The target is a putative phage metallopeptidase domain-containing protein.

Target sequence: MKFESAEDIQKRMRFIVEKTGLGYINPRKIICYRSFETSTRARARIWAFPKIWQDALKVEPHYIIEVISEKFDRLNQSEKDRTLIHELLHIPKNFSGALLPHRTKGRAINSRVIDYLYARLER

Starting nanobody, numbered sequentially rather than by an antibody scheme: QVQLQESGGGLVQAGGSLRLSCAASGSTRSIGNVGWYRQAPGKQRELVAVIFVILTIYADSVKGRFTISRDNAKNTVYLQMDSLRPEDTAVYYCNALDQSIGSQSYWGQGTQVTVSS

Backbone model:
Amino acid sequence: MKFESAEDIQKRMRFIVEKTGLGYINPRKIICYRSFETSTRARARIWAFPKIWQDALKVEPHYIIEVISEKFDRLNQSEKDRTLIHELLHIPKNFSGALLPHRTKGRAINSRVIDYLYARLER
Amino acid sequence: QVQLQESGGGLVQAGGSLRLSCAASGSTRSIGNVGWYRQAPGKQRELVAVIFVILTIYADSVKGRFTISRDNAKNTVYLQMDSLRPEDTAVYYCNALDQSIGSQSYWGQGTQVTVSS
């Protein structure tokens, strides 16, 4: 498995946060990278920086968005944006370094919410 | 399940360099999230550097002198320690976090670093 920084995804993620009004997300605390030859079926994943390390190093919460090149890069722009919106919705409103579970809460990680937020990019 | 082994410690003069290794066995996928800690005699264990996927963060006391890196092929994380000072003398431990099993973490046995003035 190979990684590289994803400046294009970083720039697009910042644009999405600004346009969708997800004001609780600090894009400077989100690091984007591209992975290759992964064993996952996912298009993207989000990681939270562990709390015990935040406490020990006295750093604020950070998140990492990984796009899986073989699955993500062949998507059209609409699908890419929706994928990134999906990952961002795992970030709780208190920006705590925790991750909202997709399946247990139903707290707005569904296609209807994603479509609503995506429509705001079309302006 | 995961077994961690540190190596690469030793005696070195101030200003010198050492490279520590943290090799993992028993799981091939969980070495991605590693912290290096150190403990000097009579002091509490402190975190000095972490690697979290591609993100690296350092304690202020080691910034610019220590570099953490990973070799996925060897399932090994390294701590390159340059411009060593007597205050870097400690037992160095690696700790891996296995996010797939919640709060589980794994420690190595430690490797001694002694920096003489």
């Amino acid at each position: 498995m190979k990684f590289e920084s994803a400046e294009d995804i970083q720039k697009r993620m910042r644009f999405i946060v600004e346009k969708t009004g997800l004001g609780y997300i600090n894009p400077r605390k989100i690091i984007c990278y591209r992975s290759f030859e992964t064993s996952t079926r996912a298009r993207a994943r989000i990681w939270a920086f562990p709390k015990i390390w935040q406490d020990a190093l006295k750093v604020e919460p950070h998140y990492i968005i990984e796009v899986i090149s073989e699955k993500f890069d062949r998507l059209n722009q609409s699908e890419k944006d929706r994928t990134l919106i999906h990952e961002l919705l795992h970030i709780p409103k208190n920006f705590s370094g925790a991750l909202l579970p997709h399946r247990t809460k139903g707290r707005a990680i569904n296609s209807r919410v994603i479509d609503y937020l995506y429509a705001r990019l079309e302006r | 399940q995961v077994q961690l082994q540190e190596s690469g410690g030793g005696l070195v003069q101030a200003g010198g360099s050492l490279r520590l290794s943290c090799a993992a066995s028993g799981s091939t996928r969980s070495i991605g999230n590693v912290g290096w800690y150190r403990q000097a005699p009579g002091k509490q264990r402190e975190l000095v550097a972490v690697i979290f996927v591609i993100l690296t963060i350092y304690a202020d006391s080691v910034k610019g002198r220590f570099t953490i890196s990973r070799d996925n092929a060897k399932n090994t994380v390294y701590l390159q320690m340059d411009s060593l000072r007597p205050e870097d003398t400690a037992v160095y431990y690696c700790n891996a976090l296995d996010q797939s099993i919640g709060s589980q973490s794994y420690w190595g046995q430690g490797t001694q670093v002694t920096v003489s003035s």

All structures and outcomes here come from computational prediction, not from laboratory measurement.

Step 1. What does Val34Met + Ile54Ala do to the starting nanobody, whose Val34 grazes target Trp53 and whose Ile54, in CDR2, rests on target Phe3 and Tyr33?

Prediction: The pair is predicted to be strongly deleterious, so the starting design remains the baseline. No reliable pose emerges. Alanine may be too small to cover the two aromatic rings, though the methionine could also be responsible.

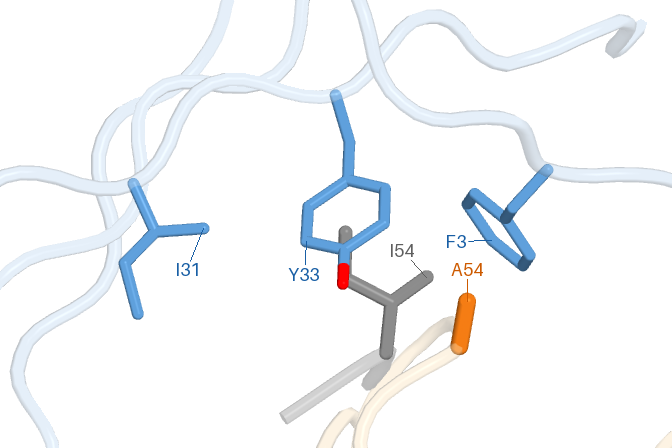
Ile54Ala beside target Phe3, Ile31 and Tyr33, with the old side chain gray, the new one orange and target residues blue. In every panel, a dashed line is a polar contact in that particular model; a bond that most other predictions lack is treated as absent in the text.

Step 2. How does Thr28Ile + Ile54Val + Ile57Tyr fare, when Thr28 has no stable contact, Ile54 meets target Phe3 and Tyr33, and Ile57 meets target Phe49, Leu57 and Val59?

Prediction: Strongly beneficial, and all three mutations enter the baseline. Tyr57 keeps target Phe49 and Val59 and trades Leu57 for a hydrogen bond to His62. Val54 retains its partners, while Ile28 makes no lasting contact. Tyrosine, a hydrophobic ring with a polar tip, plausibly suits this mixed patch, but its effect is not isolated.

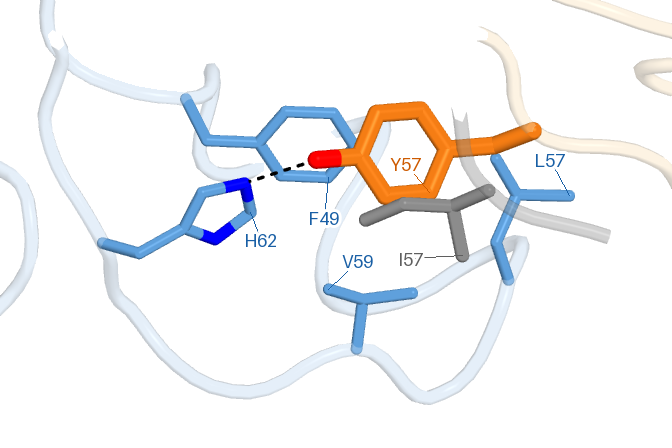
Ile57Tyr with target Phe49, Leu57, Val59 and His62.

Step 3. What follows from Val53Phe + Val54Ile + Tyr58Trp in CDR2, where Val53 touches target Phe3, Trp47 and Ile64, Val54 touches target Phe3 and Tyr33, and Tyr58 skims target Leu57?

Prediction: A strongly deleterious effect is expected, and the baseline stands. Phe53 exchanges target Phe3 for Tyr33, the other two positions keep their partners, and binder Phe52 loses target His62. The added bulk may shift a closely fitted loop.

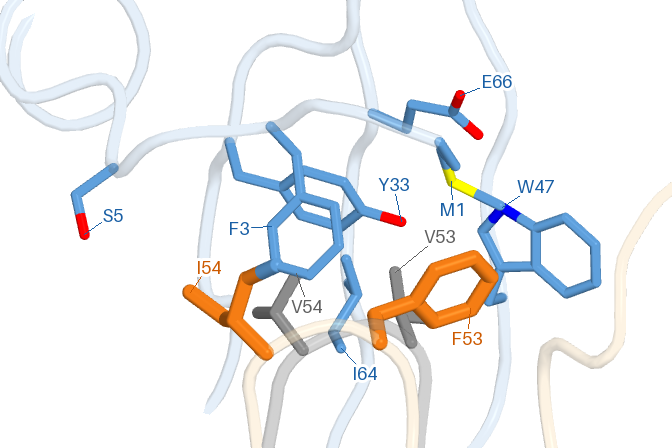
Val53Phe + Val54Ile near target Phe3, Tyr33, Trp47 and Ile64.

Step 4. Binder Tyr57 hydrogen-bonds to target His62, while Gln99 in CDR3 bonds to the backbone of target Ile46 and Ala48 and leans on target Trp47 and Leu99. What happens with Tyr57His + Gln99Leu?

Prediction: The change is predicted to be strongly deleterious and is dropped. The complex cannot be modelled with confidence. Leucine cannot form glutamine's side-chain hydrogen bonds, and histidine is shorter than tyrosine, so either could contribute.

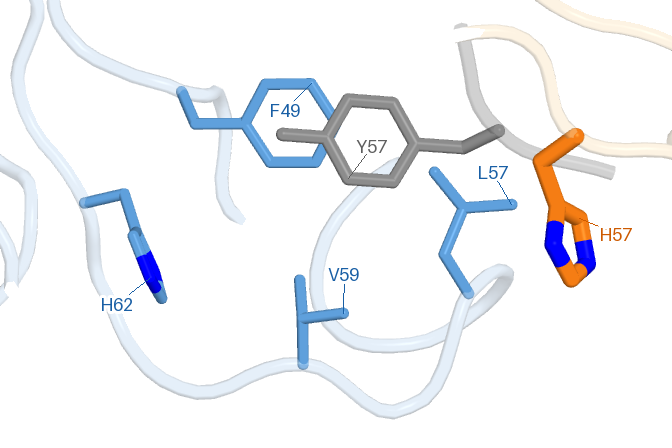
Tyr57His alongside target Phe49, Leu57, Val59 and His62.

Step 5. What about Gly35Val + Tyr57Met, replacing a glycine that hardly reaches target Trp53 and the tyrosine lying against target Phe49, Val59 and His62?

Prediction: This pair also comes out strongly deleterious and is discarded, with no dependable pose to inspect. Methionine lacks tyrosine's ring and hydroxyl, and valine may crowd the space beside target Trp53.

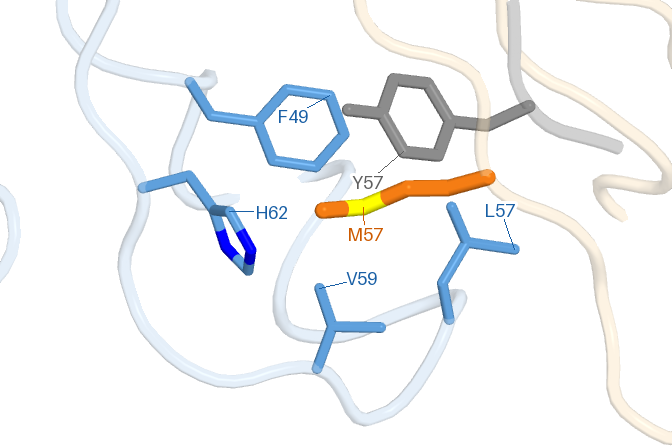
Tyr57Met among target Phe49, Leu57, Val59 and His62.

Step 6. Neither Gly32 in CDR1 nor Ser103 in CDR3 touches the target consistently. What is the effect of Gly32Leu + Ser103Gly?

Prediction: The mutations are predicted to be beneficial together and join the baseline. Leu32 settles against target Phe3 and Trp47, and binder Arg29 gains contact with target Met1 and a salt bridge to Glu66. Gly103 still has no regular partner. Covering the aromatic surface is the likelier explanation, although altered CDR3 flexibility could matter.

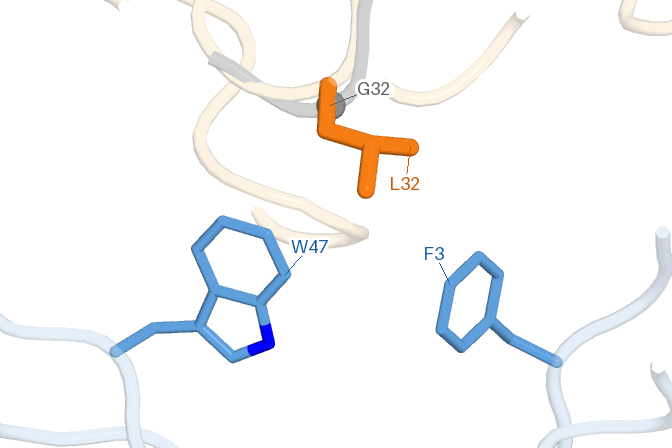
Gly32Leu next to target Phe3 and Trp47.

Step 7. How does the design respond to Val53Ile + Val54Leu, given that both valines touch target Phe3, the first also reaching Trp47 and Ile64 and the second Tyr33?

Prediction: Deleterious, so both valines stay. The new side chains meet the same target residues, leaving the result unexplained by contacts. Slightly larger groups may simply fit less comfortably.

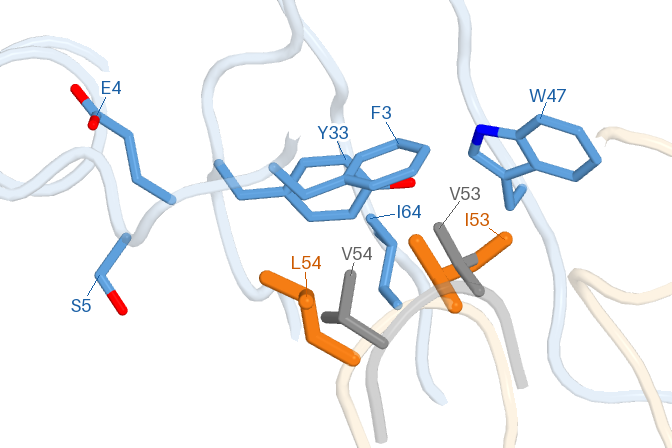
Val53Ile + Val54Leu with target Phe3, Tyr33, Trp47 and Ile64.

Step 8. What comes of Gly35Ser + Ile51Val + Val54Phe, when Gly35 and Ile51 only brush target Trp53 and Val54 sits on target Phe3 and Tyr33?

Prediction: The combination is predicted to be strongly deleterious and is not kept. Ser35 now presses on target Trp53, Val51 remains marginal, and Phe54 adds target Ile64. However, binder Tyr37 and Tyr57 lose their hydrogen bonds to target Trp53 and His62, respectively. The new contacts may come at the price of a displaced binding face.

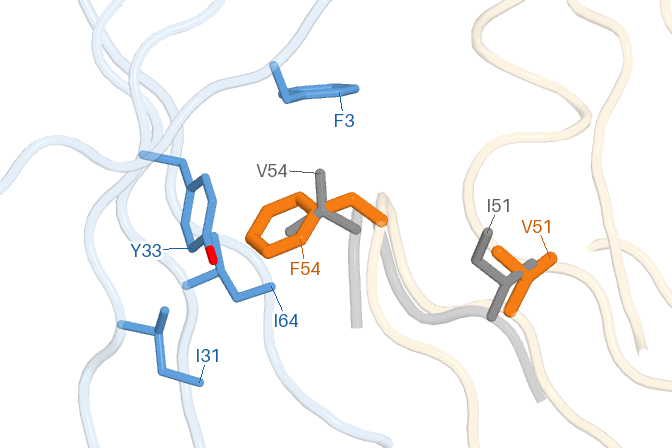
Ile51Val + Val54Phe shown with target Phe3, Ile31, Tyr33 and Ile64.

Step 9. In CDR2, Ile51 grazes target Trp53, Val54 contacts target Phe3 and Tyr33, and Leu55 contacts target Tyr33 and Ile64. Where does Ile51Leu + Val54Tyr + Leu55Pro lead?

Prediction: The outcome is strongly deleterious, leaving the baseline unchanged. Without a trustworthy pose the cause is uncertain, but proline could distort the loop, and tyrosine may be too large for position 54.

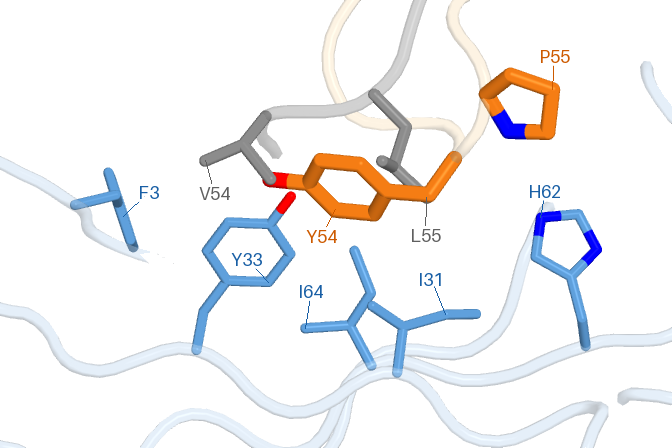
Val54Tyr + Leu55Pro overlaid on the baseline pose, near target Phe3, Tyr33 and Ile64.

Step 10. What does Asn33Leu + Val34Ala do in CDR1, where Asn33 lies against target Trp53 and Val34 scarcely reaches it?

Prediction: A beneficial effect is predicted, and both mutations are carried forward. Leu33 spans target Trp47 and Trp53, while Ala34 stays peripheral. Binder Phe52 trades target Pro50 for Tyr63, and binder Tyr37 loses its hydrogen bond to target Trp53. A hydrophobic side chain probably suits these tryptophans better than an amide, though the alanine may share the credit.

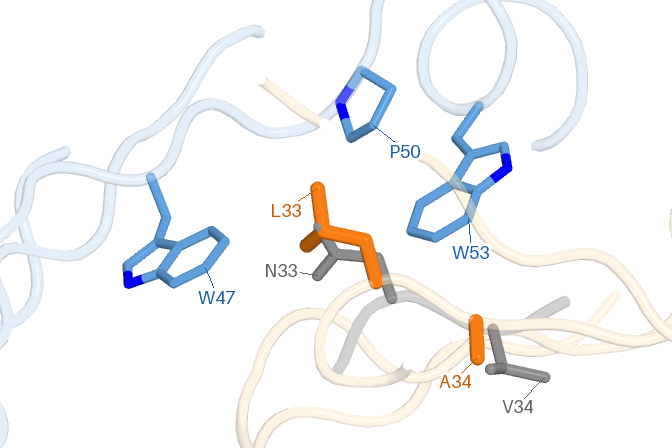
Asn33Leu + Val34Ala beside target Trp47, Pro50 and Trp53.

Step 11. Binder Val50 touches target Trp53, and binder Phe52 lies among target Trp47, Ala48, Phe49, His62, Tyr63 and Ile64. How does Val50Thr + Phe52Gly turn out?

Prediction: Strongly deleterious, and the baseline holds. No convincing arrangement of the two proteins is found. Removing the ring probably empties a central hydrophobic site, while threonine adds polarity beside target Trp53.

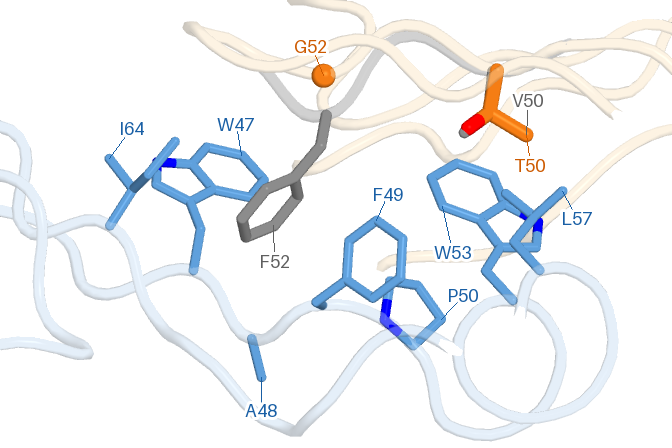
Val50Thr + Phe52Gly superimposed on the baseline pose, with target Trp47, Phe49, Trp53 and Ile64.

Step 12. What if Leu33Phe + Phe52Val replaces the leucine on target Trp47 and Trp53 and the phenylalanine on target residues 47 to 49 and 62 to 64?

Prediction: The exchange is predicted to be strongly deleterious and is set aside. Phe33 adds target Pro50. Val52 gains target Pro50 and Trp53 but gives up Trp47, Ala48, His62 and Tyr63, and binder Leu32 and Val53 also lose target Trp47. A ring at position 33 apparently cannot stand in for one at 52.

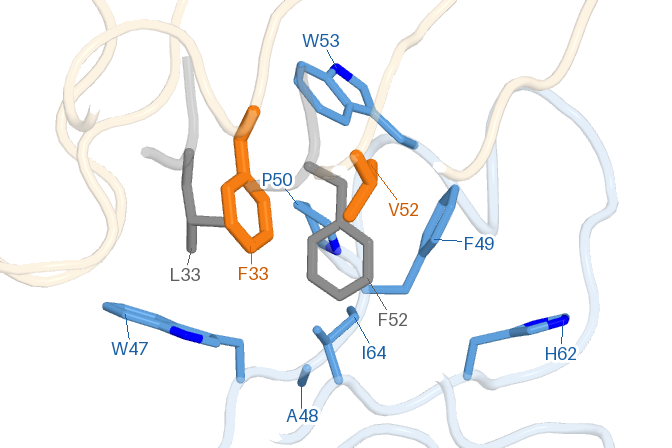
Leu33Phe + Phe52Val amid target Trp47, Phe49, Pro50, Trp53 and His62.

Step 13. What is expected of Phe52Ile + Tyr57Asn, which alters two CDR2 rings that both contact target Phe49 and His62?

Prediction: The pair is strongly deleterious in the model, so both rings remain. The nanobody's placement is too uncertain to assign contacts. Smaller side chains presumably cover less of this surface, and asparagine may fall short of target His62.

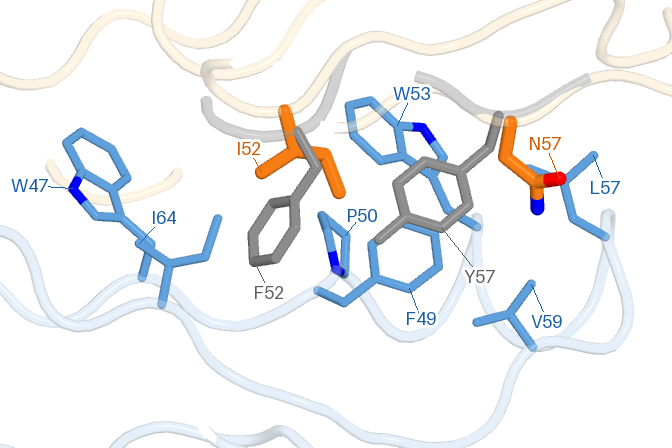
Phe52Ile + Tyr57Asn placed on the baseline pose, near target Trp47, Phe49, Val59 and Ile64.

Step 14. Binder Arg29 touches target Met1, hydrogen-bonds to Thr38 and pairs with Glu66, close to the like-charged Arg45. Binder Leu97 rests on target Pro50, Ile52 and Trp53. What does Arg29Glu + Leu97Ile bring?

Prediction: The change is predicted to be about neutral and is not adopted. Glu29 forms a salt bridge with target Arg45 and a hydrogen bond to Ser39, while Ile97 loses target Ile52. This polar patch seems to offer a partner for either charge, although the two mutations could be offsetting each other.

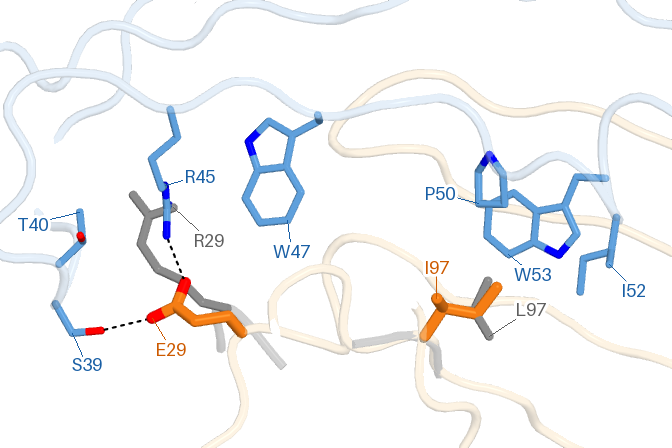
Arg29Glu + Leu97Ile with target Ser39, Arg45, Pro50, Ile52 and Trp53.

Step 15. How does Arg29Ile + Leu32Pro compare with the baseline, in which Arg29 engages target Met1, Thr38 and Glu66, and Leu32 covers target Phe3 and Trp47?

Prediction: It is predicted to be strongly deleterious, and neither mutation is retained. Ile29 has no stable partner, Pro32 keeps only target Trp47, and binder Ile28 and Asn72 let go of target Met1. Lost polar contacts and a proline-constrained backbone may together loosen this edge of the interface.

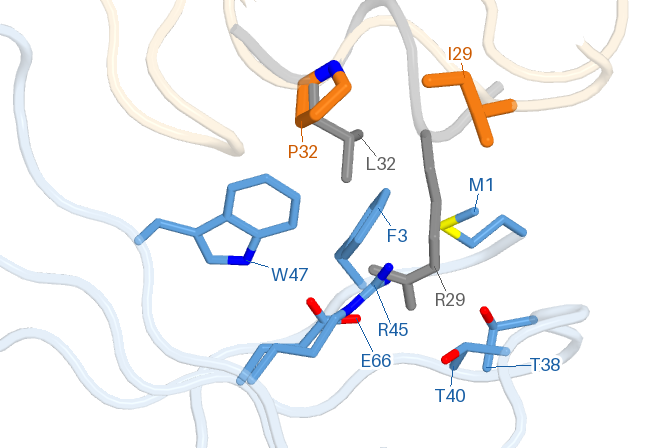
Arg29Ile + Leu32Pro near target Met1, Phe3, Thr38, Trp47 and Glu66.

Step 16. What results from Leu32Asn + Leu55Phe, with Leu32 lying on target Phe3 and Trp47 and Leu55 now on target Ile31 and Ile64?

Prediction: The computed effect is strongly deleterious, so both leucines are kept. No pose is reliable. Asparagine may be too polar for the aromatic patch, or phenylalanine too bulky at position 55.

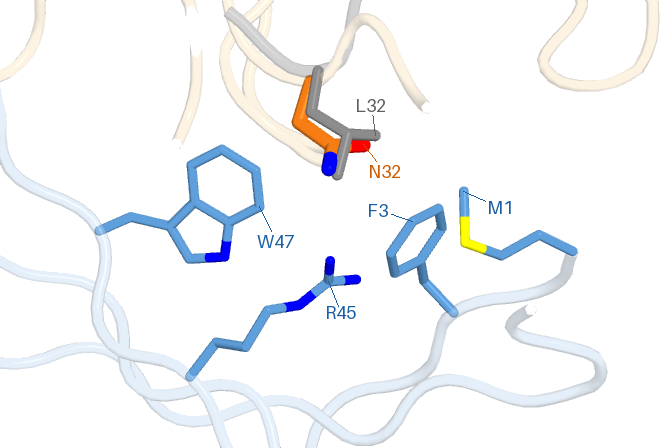
Leu32Asn beside target Met1, Phe3, Arg45 and Trp47.

Which design is best overall?

The baseline from step 10 is predicted to be far better than the start. It carries Thr28Ile + Gly32Leu + Asn33Leu + Val34Ala + Ile54Val + Ile57Tyr + Ser103Gly.

Final sequence: QVQLQESGGGLVQAGGSLRLSCAASGSIRSILLAGWYRQAPGKQRELVAVIFVVLTYYADSVKGRFTISRDNAKNTVYLQMDSLRPEDTAVYYCNALDQSIGGQSYWGQGTQVTVSS

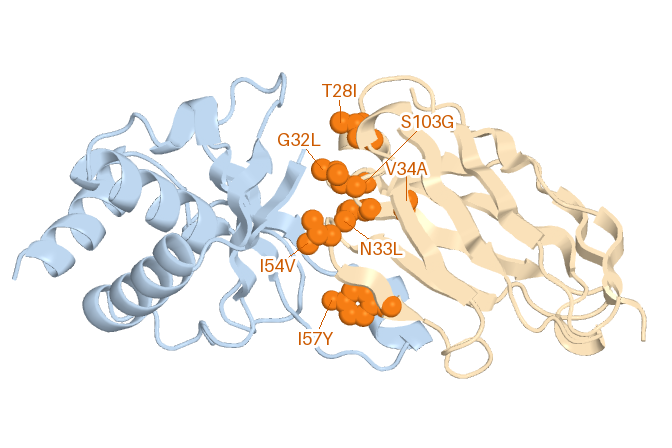
The whole final complex, with the target pale blue, the binder pale orange and side chains that differ from the start as orange spheres.

What does this target want from a binder?

Since no mutation was tried alone, preferences at single positions are inferences. The predictions favor a hydrophobic face built around two CDR2 rings: Phe52 among target Trp47, Phe49 and Ile64, and Tyr57 hydrogen-bonded to target His62. Around them, they favor leucines at 32 and 33 to cover target Phe3, Trp47 and Trp53, compact valines at 53 and 54, and leucine at 55. Binder Leu47, Val50 and Leu97 supply aliphatic packing around target Trp53. Polar anchors complete the modelled interface, with Gln99 bonding to the target backbone and a charged residue at 29 pairing with target Glu66 or Arg45.

The predictions disfavor designs that remove the rings at 52 or 57, enlarge positions 35, 53 or 54, cut 54 down to alanine, make 32 polar, or put proline at 32 or 55.